# Fitting a nanobody to a DjlA N-terminal domain

A tryptophan on a helix is the landmark of this binding site, with a tyrosine and a methionine for company. The target is a co-chaperone DjlA N-terminal domain-containing protein from Bacteroidota, possibly just one domain of it, and the binder is a nanobody. Every structure and every effect on binding described here comes from prediction, with nothing measured.

Target: MFLNLLKGEEKAAFLTLARRVISADSDIAQKEMTLLDSMKREMELEDELELKMAEGTIEQLCAVFSSSKSKVSALMELIGIGFVDGKFVHEEQEVIFEIARHMGISKEETTMYIDWARRVYVN

Starting nanobody: QVQLQESGGGLVQPGGSLRLSCAASGDIDSILAEGWYRQSPGKQRELVATILSSGLTNHVYSVKGRFTISRENAKNAWYLQMNSLKPEDTGVYYCHAFLLGAQESWGQGTQVTVSS

A model of the two together, with the target as the first chain:
């Protein structure tokens, strides 16, 4: 649903950010890769646009989102992806905090979102 | 500021069904996630189900397959369909909204009693 509300560039930016979070951990889980492939298919994302966004910095990717709600909603979804295998390791958290900073979301607020996601998705 | 109002609670026999409703008003654009919690006698309030803006749902194991959270965006409302009710499901059910800035809003609660 959130993914269906995104426009072409936003879809590509979101997918690229998701890849950055998952790739931060050298031990990439199969469930995370399967999720990314599923998201790409659901978005019907053009390969050319995905390749273009793959070169973007985190700052450039975050700038694609225009509103506070879209930024926080994207961040919430990225945090959720980090929990998909029941783990949210330090490397993934560092990327989440970098994304949040470029979206104008404080470390304190980001921590509260992570804490909420942990309560909802993990024991 | 988001105001939440539950309805649909009551007394039902084991195996019966109830549908809880939550209506939201106020700053509804600030809502990031909707949920249902419950508090059984002598226990802490616990999560039952959540739904994100994406439509992604999560149900705790004890209600999986029996309860279903859903959302109706046009009415600013969400629901908990409760089937195959057990006495263990007895408690006060609260609707919940998780908001921008990690703020939270709670309803007043509605009593669900499953008893023969």
């Amino acid at each position: 649903m959130f993914l269906n509300l995104l426009k072409g560039e936003e879809k590509a930016a979101f997918l690229t950010l998701a890849r950055r979070v998952i790739s931060a951990d050298s031990d990439i889980a199969q469930k995370e890769m399967t999720l990314l492939d599923s998201m790409k298919r659901e978005m019907e994302l053009e390969d050319e646009l995905e390749l273009k966004m793959a070169e973007g910095t985190i700052e450039q990717l975050c700038a694609v989102f225009s509103s506070s709600k879209s930024k926080v909603s994207a961040l919430m979804e990225l945090i959720g992806i980090g929990f998909v295998d029941g783990k949210f390791v330090h490397e993934e958290q560092e990327v989440i905090f970098e994304i949040a900073r470029h979206m104008g979301i404080s470390k304190e607020e980001t921590t509260m979102y992570i804490d909420w996601a942990r309560r909802v998705y993990v024991n | 500021q988001v105001q939440l109002q539950e309805s649909g609670g009551g007394l039902v026999q084991p195996g019966g069904s109830l549908r809880l409703s939550c209506a939201a008003s106020g700053d509804i654009d600030s809502i990031l996630a909707e949920g249902w919690y419950r508090q059984s006698p002598g226990k802490q309030r616990e999560l039952v189900a959540t739904i994100l803006s994406s439509g992604l749902t999560n149900h705790v194991y004890s209600v999986k397959g029996r309860f279903t959270i859903s959302r109706e965006n046009a009415k600013n409302a969400w629901y908990l369909q409760m089937n195959s009710l057990k006495p263990e499901d007895t408690g006060v059910y609260y609707c919940h909204a998780f908001l921008l800035g990690a703020q939270e809003s709670w309803g007043q609660g509605t009593q669900v009693t499953v008893s023969s």

Numbering runs sequentially along each chain and follows no antibody scheme. Each candidate mutates the incumbent, meaning the current leading nanobody, and is compared with it.

At the start, the binder's Ala33 (CDR1), Leu52 (CDR2) and Phe98 (CDR3) all lean on that tryptophan, target Trp116. CDR3 also covers target Val72, Met76, Met112 and Tyr113, while CDR2 reaches target Glu77, Val120 and Tyr121.

## 1. N58L

N58L brings a predicted gain. In CDR2, Asn58 hydrogen-bonds to the backbone of target Val120 and lies against both it and Tyr121. Leucine keeps only the Tyr121 contact, but binder Leu52 now meets that ring too, and binder Ser54 adds a backbone hydrogen bond to target Glu77. A nonpolar neighbor for the tyrosine seems worth more than asparagine's hydrogen bond. This candidate becomes the incumbent.

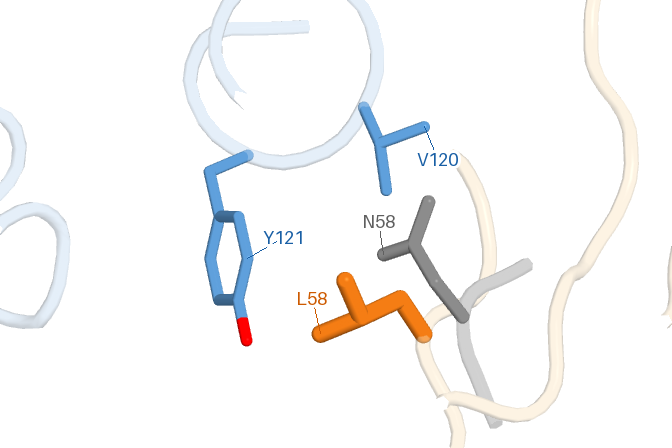
N58L beside target Val120 and Tyr121, with the old side chain in gray, the new one in orange and target residues in blue. Throughout, dashed lines are the polar contacts of just the one model drawn; the discussion ignores those that don't recur across predictions.

## 2. L56M

With L56M, predicted affinity is essentially unchanged. Leu56 in CDR2 only grazes target Tyr121, and the longer, more flexible methionine settles against it. The closer contact brings no clear benefit, so leucine stays.

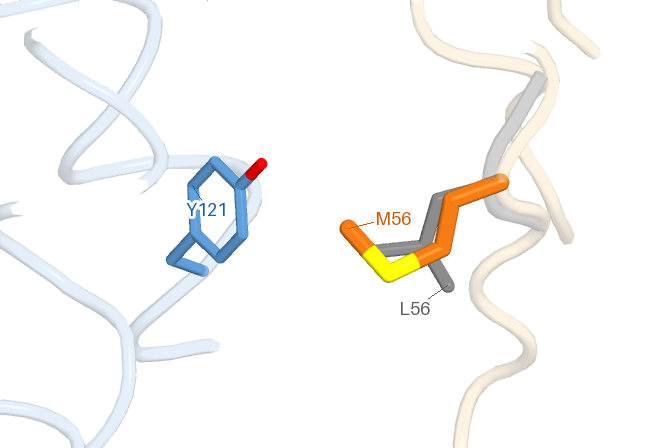
L56M next to target Tyr121.

## 3. F98L/G101D

F98L/G101D makes the modelled interaction much weaker. Both mutations are in CDR3. Phe98 spans target Met76, Tyr113 and Trp116, whereas leucine no longer reaches Tyr113. Asp101 keeps glycine's backbone hydrogen bond to Tyr113 and adds one to target Glu109, but it also brings a negative charge close to that glutamate. Lost aromatic packing and charge repulsion are both plausible causes, and the pair is dropped.

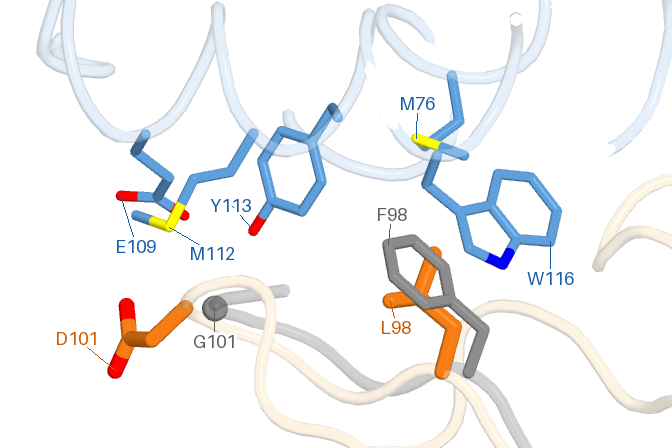
F98L/G101D among target Met76, Glu109, Met112, Tyr113 and Trp116.

## 4. G101D/E104Q

A large predicted loss follows G101D/E104Q. In the incumbent's CDR3, Gly101 hydrogen-bonds to target Tyr113 through its backbone, and Glu104 forms a salt bridge with target Arg119. The candidate cannot be placed reliably on the target, so its contacts are unknown. Neutral glutamine cannot make that salt bridge, and G101D has now appeared in both of these losses, though never alone. Neither mutation is kept.

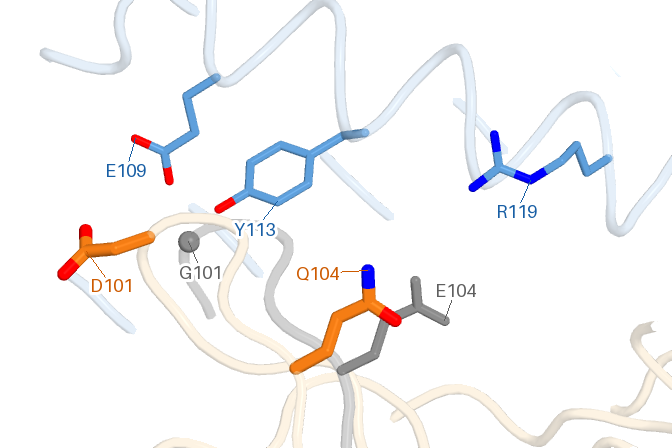
G101D/E104Q with target Glu109, Tyr113 and Arg119.

## 5. A33F/G55R

A33F/G55R is predicted to be tolerated, with no real change. Phe33 in CDR1 extends alanine's contact with target Trp116 to Met76. In CDR2, Gly55 only brushes target Met1, while arginine forms a salt bridge with target Glu42.

Other contacts disappear, however. Binder Ser54 loses a hydrogen bond to target Glu77, binder Leu58 leaves target Tyr121, and binder Phe98 leaves target Met76. The additions and losses may simply cancel, and the incumbent stands.

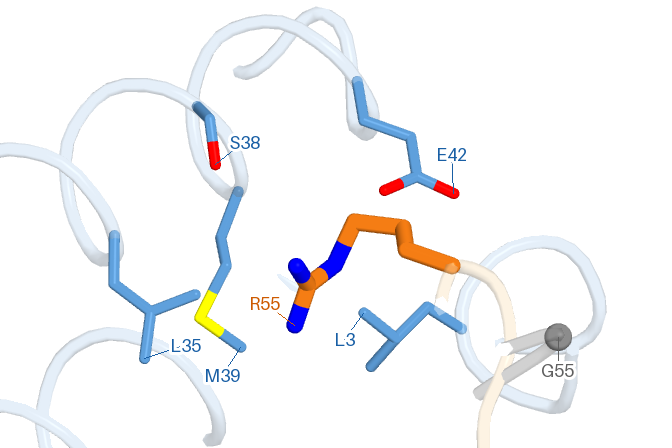
G55R near target Leu3, Leu35, Ser38, Met39 and Glu42, with the old binder overlaid on the new pose.

## 6. L32I/T57L

Predicted affinity is higher with L32I/T57L. In CDR1, Leu32 rests on target Lys69 and Val72, and isoleucine trades the lysine for Tyr113. In CDR2, Thr57 has no consistent partner, but leucine reaches target Leu35, Met39 and Glu77.

The nanobody also repositions. Its Leu52 moves from target Tyr121 to Met76 and Glu77, and its Asp29 and Ser54 lose backbone hydrogen bonds to target Lys69 and Glu77, respectively. Burying leucine against a greasy patch is an attractive explanation, although the mutations are not tested separately. Both enter the incumbent.

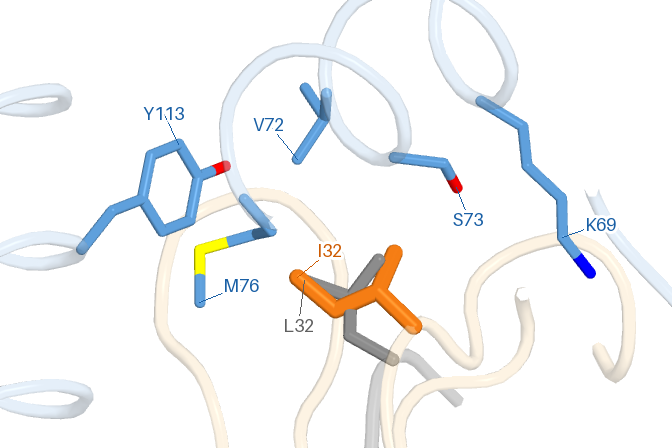
L32I among target Lys69, Val72, Ser73, Met76 and Tyr113.

## 7. D29V/L100G

D29V/L100G is predicted to be severely damaging. Asp29 in CDR1 has only a marginal contact with target Lys69, while Leu100 in CDR3 sits against target Val72. The mutant yields no trustworthy binding arrangement. Glycine removes a hydrophobic side chain and may loosen the loop, but losing a negative charge near the lysine could also matter. The incumbent is retained.

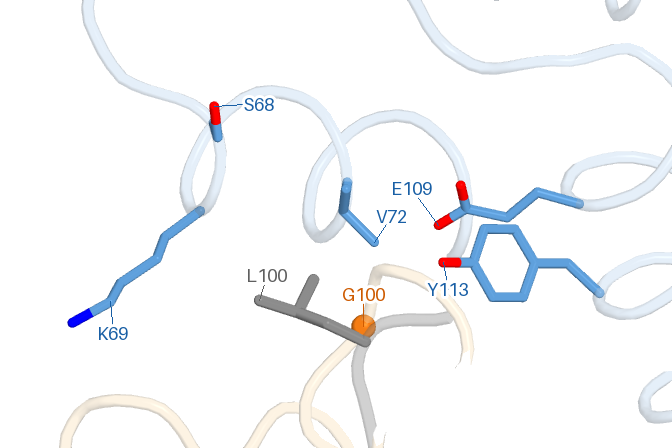
L100G with target Ser68, Lys69, Val72, Glu109 and Tyr113.

## 8. L58V/F98H

The modelled interaction gets far weaker with L58V/F98H. Beforehand, binder Leu58 touches target Tyr121, and binder Phe98 lies among target Met76, Tyr113 and Trp116. Afterward, the complex is too uncertain to read. Valine has less reach than leucine, and histidine is smaller and more polar than phenylalanine, so either could undermine a hydrophobic contact. Both are discarded.

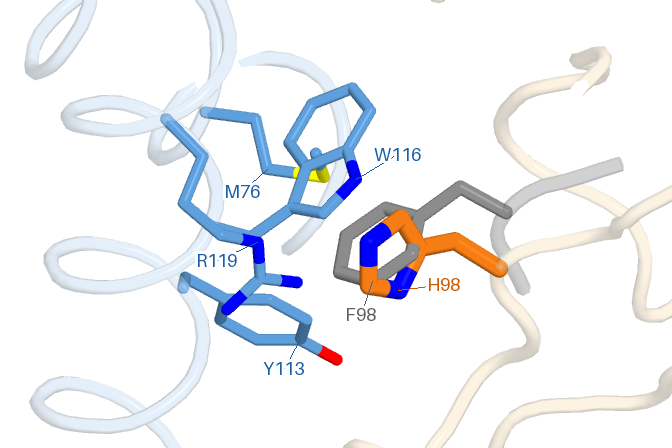
F98H with target Met76, Tyr113, Trp116 and Arg119.

## 9. I32T/L58D

For I32T/L58D, predicted affinity is much lower. Binder Ile32 fits against target Val72 and Tyr113, but threonine only skims Val72 and Met76. Binder Asp58 gives up leucine's contact with target Tyr121 and finds no lasting replacement. Backbone hydrogen bonds appear from binder Asp29 to target Lys69 and from binder Ala102 to target Tyr113, yet they apparently cannot offset making both positions polar. The incumbent holds.

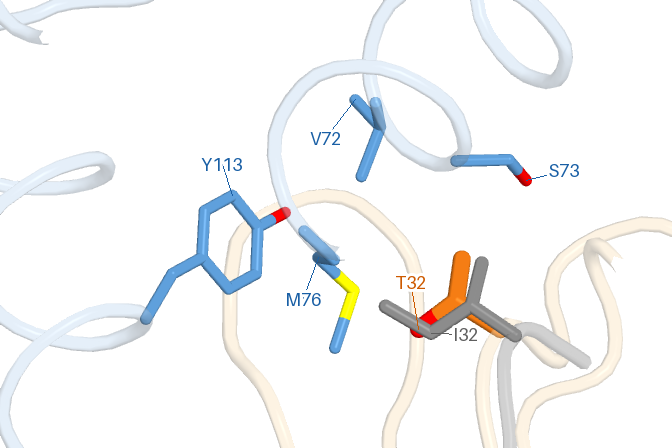
I32T near target Val72, Ser73, Met76 and Tyr113.

## 10. S54E

S54E produces a predicted loss. Ser54 in CDR2 nestles against target Glu77 and hydrogen-bonds to it. Glutamate instead forms a salt bridge with target Lys69, and the nanobody sits differently. A negative side chain is probably a poor neighbor for Glu77, and an exposed salt bridge often pays little because water already stabilizes both charges. Serine stays.

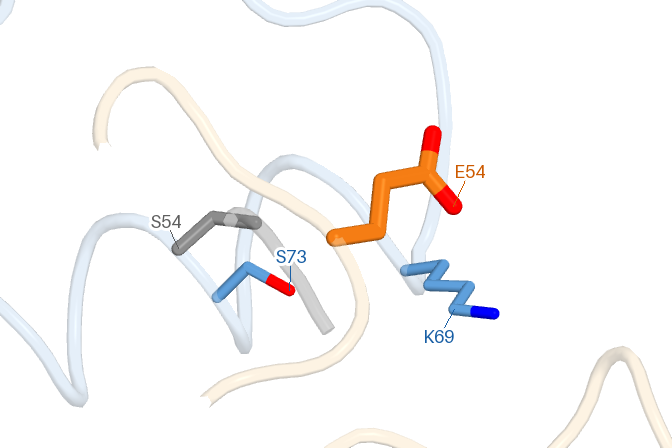
S54E near target Lys69 and Ser73, with the old binder overlaid on the new pose.

## 11. S53T

S53T is predicted to be neutral. Ser53 in CDR2 makes glancing contact with target Phe2, and threonine is equally tentative with target Lys69. Binder Asp29 regains its backbone hydrogen bond to that lysine, to no evident effect. An extra methyl group seems too little to engage the target here, and it is not adopted.

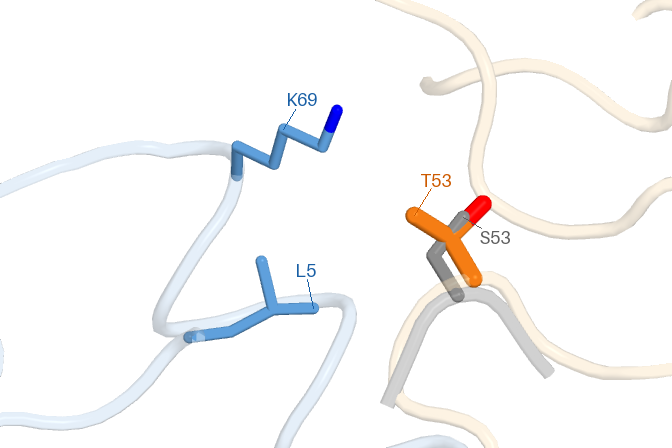
S53T near target Leu5 and Lys69.

## 12. D29S/L58A

D29S/L58A weakens the modelled interaction. Binder Ser29 makes a backbone hydrogen bond to target Lys69, which aspartate only grazes. Binder Ala58, however, loses leucine's hold on target Tyr121 and merely brushes Glu77. Shortening position 58 is a reasonable suspect, given the earlier losses involving valine and aspartate, but each of those also came with another mutation. This pair is set aside.

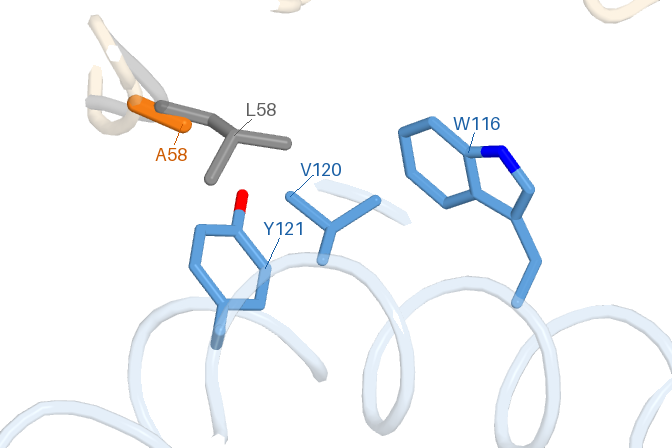
L58A with target Trp116, Val120 and Tyr121.

## 13. L100F

Predicted affinity falls with L100F. In CDR3, phenylalanine keeps leucine's contact with target Val72 and extends to Lys69. That lysine gains a salt bridge with binder Asp29 but loses its hydrogen bond to the backbone of binder Ile31. The rigid ring may disturb how CDR1 meets the target, although the contacts do not settle the cause. Leucine remains.

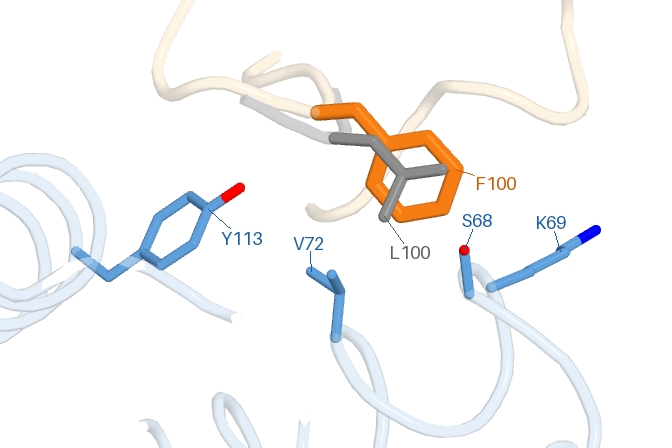
L100F beside target Ser68, Lys69, Val72 and Tyr113.

## 14. L56Y/A102T

L56Y/A102T gives a steep predicted loss. In this incumbent, Leu56 lies against target Leu3, and tyrosine does the same. In CDR3, Thr102 keeps alanine's contacts with target Met112 and Tyr113 and adds Glu109. Binder Asp29 also picks up a backbone hydrogen bond to target Lys69. These contacts do not explain the drop. Neither mutation is carried forward.

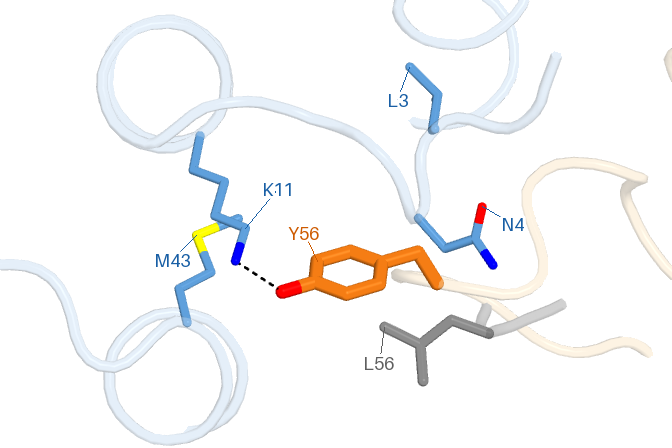
L56Y near target Leu3, Asn4, Lys11 and Met43, with the old binder overlaid on the new pose.

## 15. T50Y/L99M

T50Y/L99M is predicted to be damaging. Thr50 in CDR2 touches target Val120, and tyrosine adds Trp116. Position 99 in CDR3 stays at the fringe of target Tyr113 as either leucine or methionine, and binder Asp29 again gains a backbone hydrogen bond to target Lys69. Crowding around the tryptophan is conceivable, but no lost contact accounts for the result. The incumbent is unchanged.

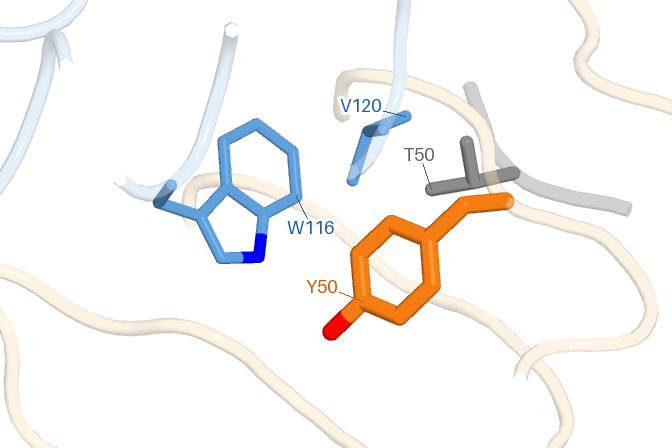
T50Y next to target Trp116 and Val120.

## 16. S53Y/S54Y

S53Y/S54Y is predicted to be advantageous. Ser53 scarcely reaches target Phe2, whereas Tyr53 lies against target Leu5, Lys69 and Ser73. Tyr54 gives up serine's hydrogen bond to target Glu77 but stays against that residue and spreads over target Leu5, Leu6, Ser73 and Ala74. Nearby, binder Gly55 gains a backbone hydrogen bond to Glu77, and binder Leu57 meets target Gly80.

The large, uncharged rings appear to fill space between the target's N-terminal loop and the helix carrying Ser73, though their separate shares are unknown. This candidate becomes the incumbent.

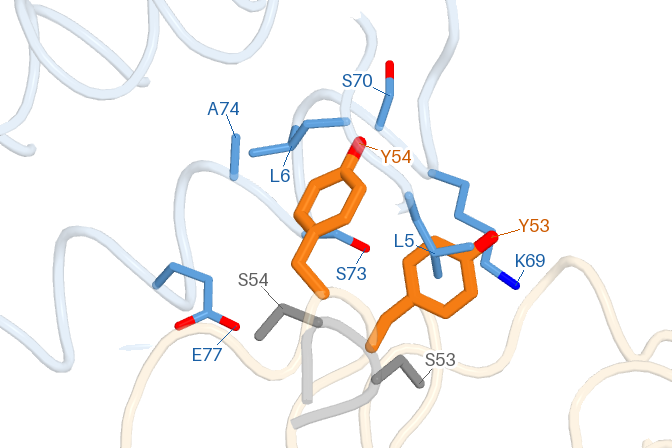
S53Y/S54Y among target Leu5, Leu6, Lys69, Ser70, Ser73, Ala74 and Glu77.

## The resulting nanobody

The best design overall carries L32I/S53Y/S54Y/T57L/N58L. Its modelled interaction is much stronger than the starting design's, and its interface is predicted with confidence.

Final nanobody: QVQLQESGGGLVQPGGSLRLSCAASGDIDSIIAEGWYRQSPGKQRELVATILYYGLLLHVYSVKGRFTISRENAKNAWYLQMNSLKPEDTGVYYCHAFLLGAQESWGQGTQVTVSS

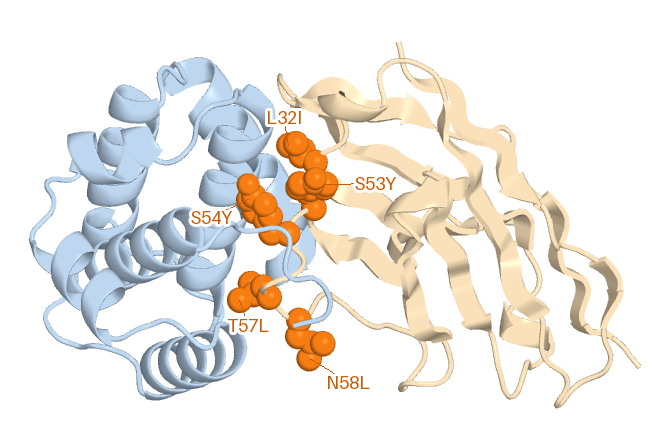
The final complex, with the target in pale blue, the binder in pale orange and side chains that differ from the start as orange spheres.

## What this target wants

The predictions favor a hydrophobic core around target Val72, Met76, Tyr113 and Trp116. The binder supplies it with aromatic Phe98 and aliphatic Ile32, Leu52 and Leu100, with small Ala33 and Ala102 alongside. The backbones of binder Gly101 and Ile31 hydrogen-bond to target Tyr113 and Lys69, respectively.

In CDR2, they favor broad, uncharged side chains. Tyrosines at 53 and 54 cover the target's N-terminal loop and the neighboring helix, while Leu56 reaches target Leu6 and Phe14, and Leu57 reaches target Leu35, Gly80 and Ile81. Target Glu77 takes hydrogen bonds from the backbone of binder residues 55 to 57. Leucine is also the preferred residue tried at 58, although in the final model it is framework Val60 that lies against target Tyr121.

The clearest things to avoid are glutamate at binder position 54 and phenylalanine at 100, each a predicted loss on its own. Paired mutations also caution against aspartate at 101, near target Glu109, and against smaller or more polar residues at 32, 58, 98 and 100. Extra bulk or a new salt bridge is not enough in itself: the predictions favor extending nonpolar contact from CDR2 while leaving the CDR3 core intact.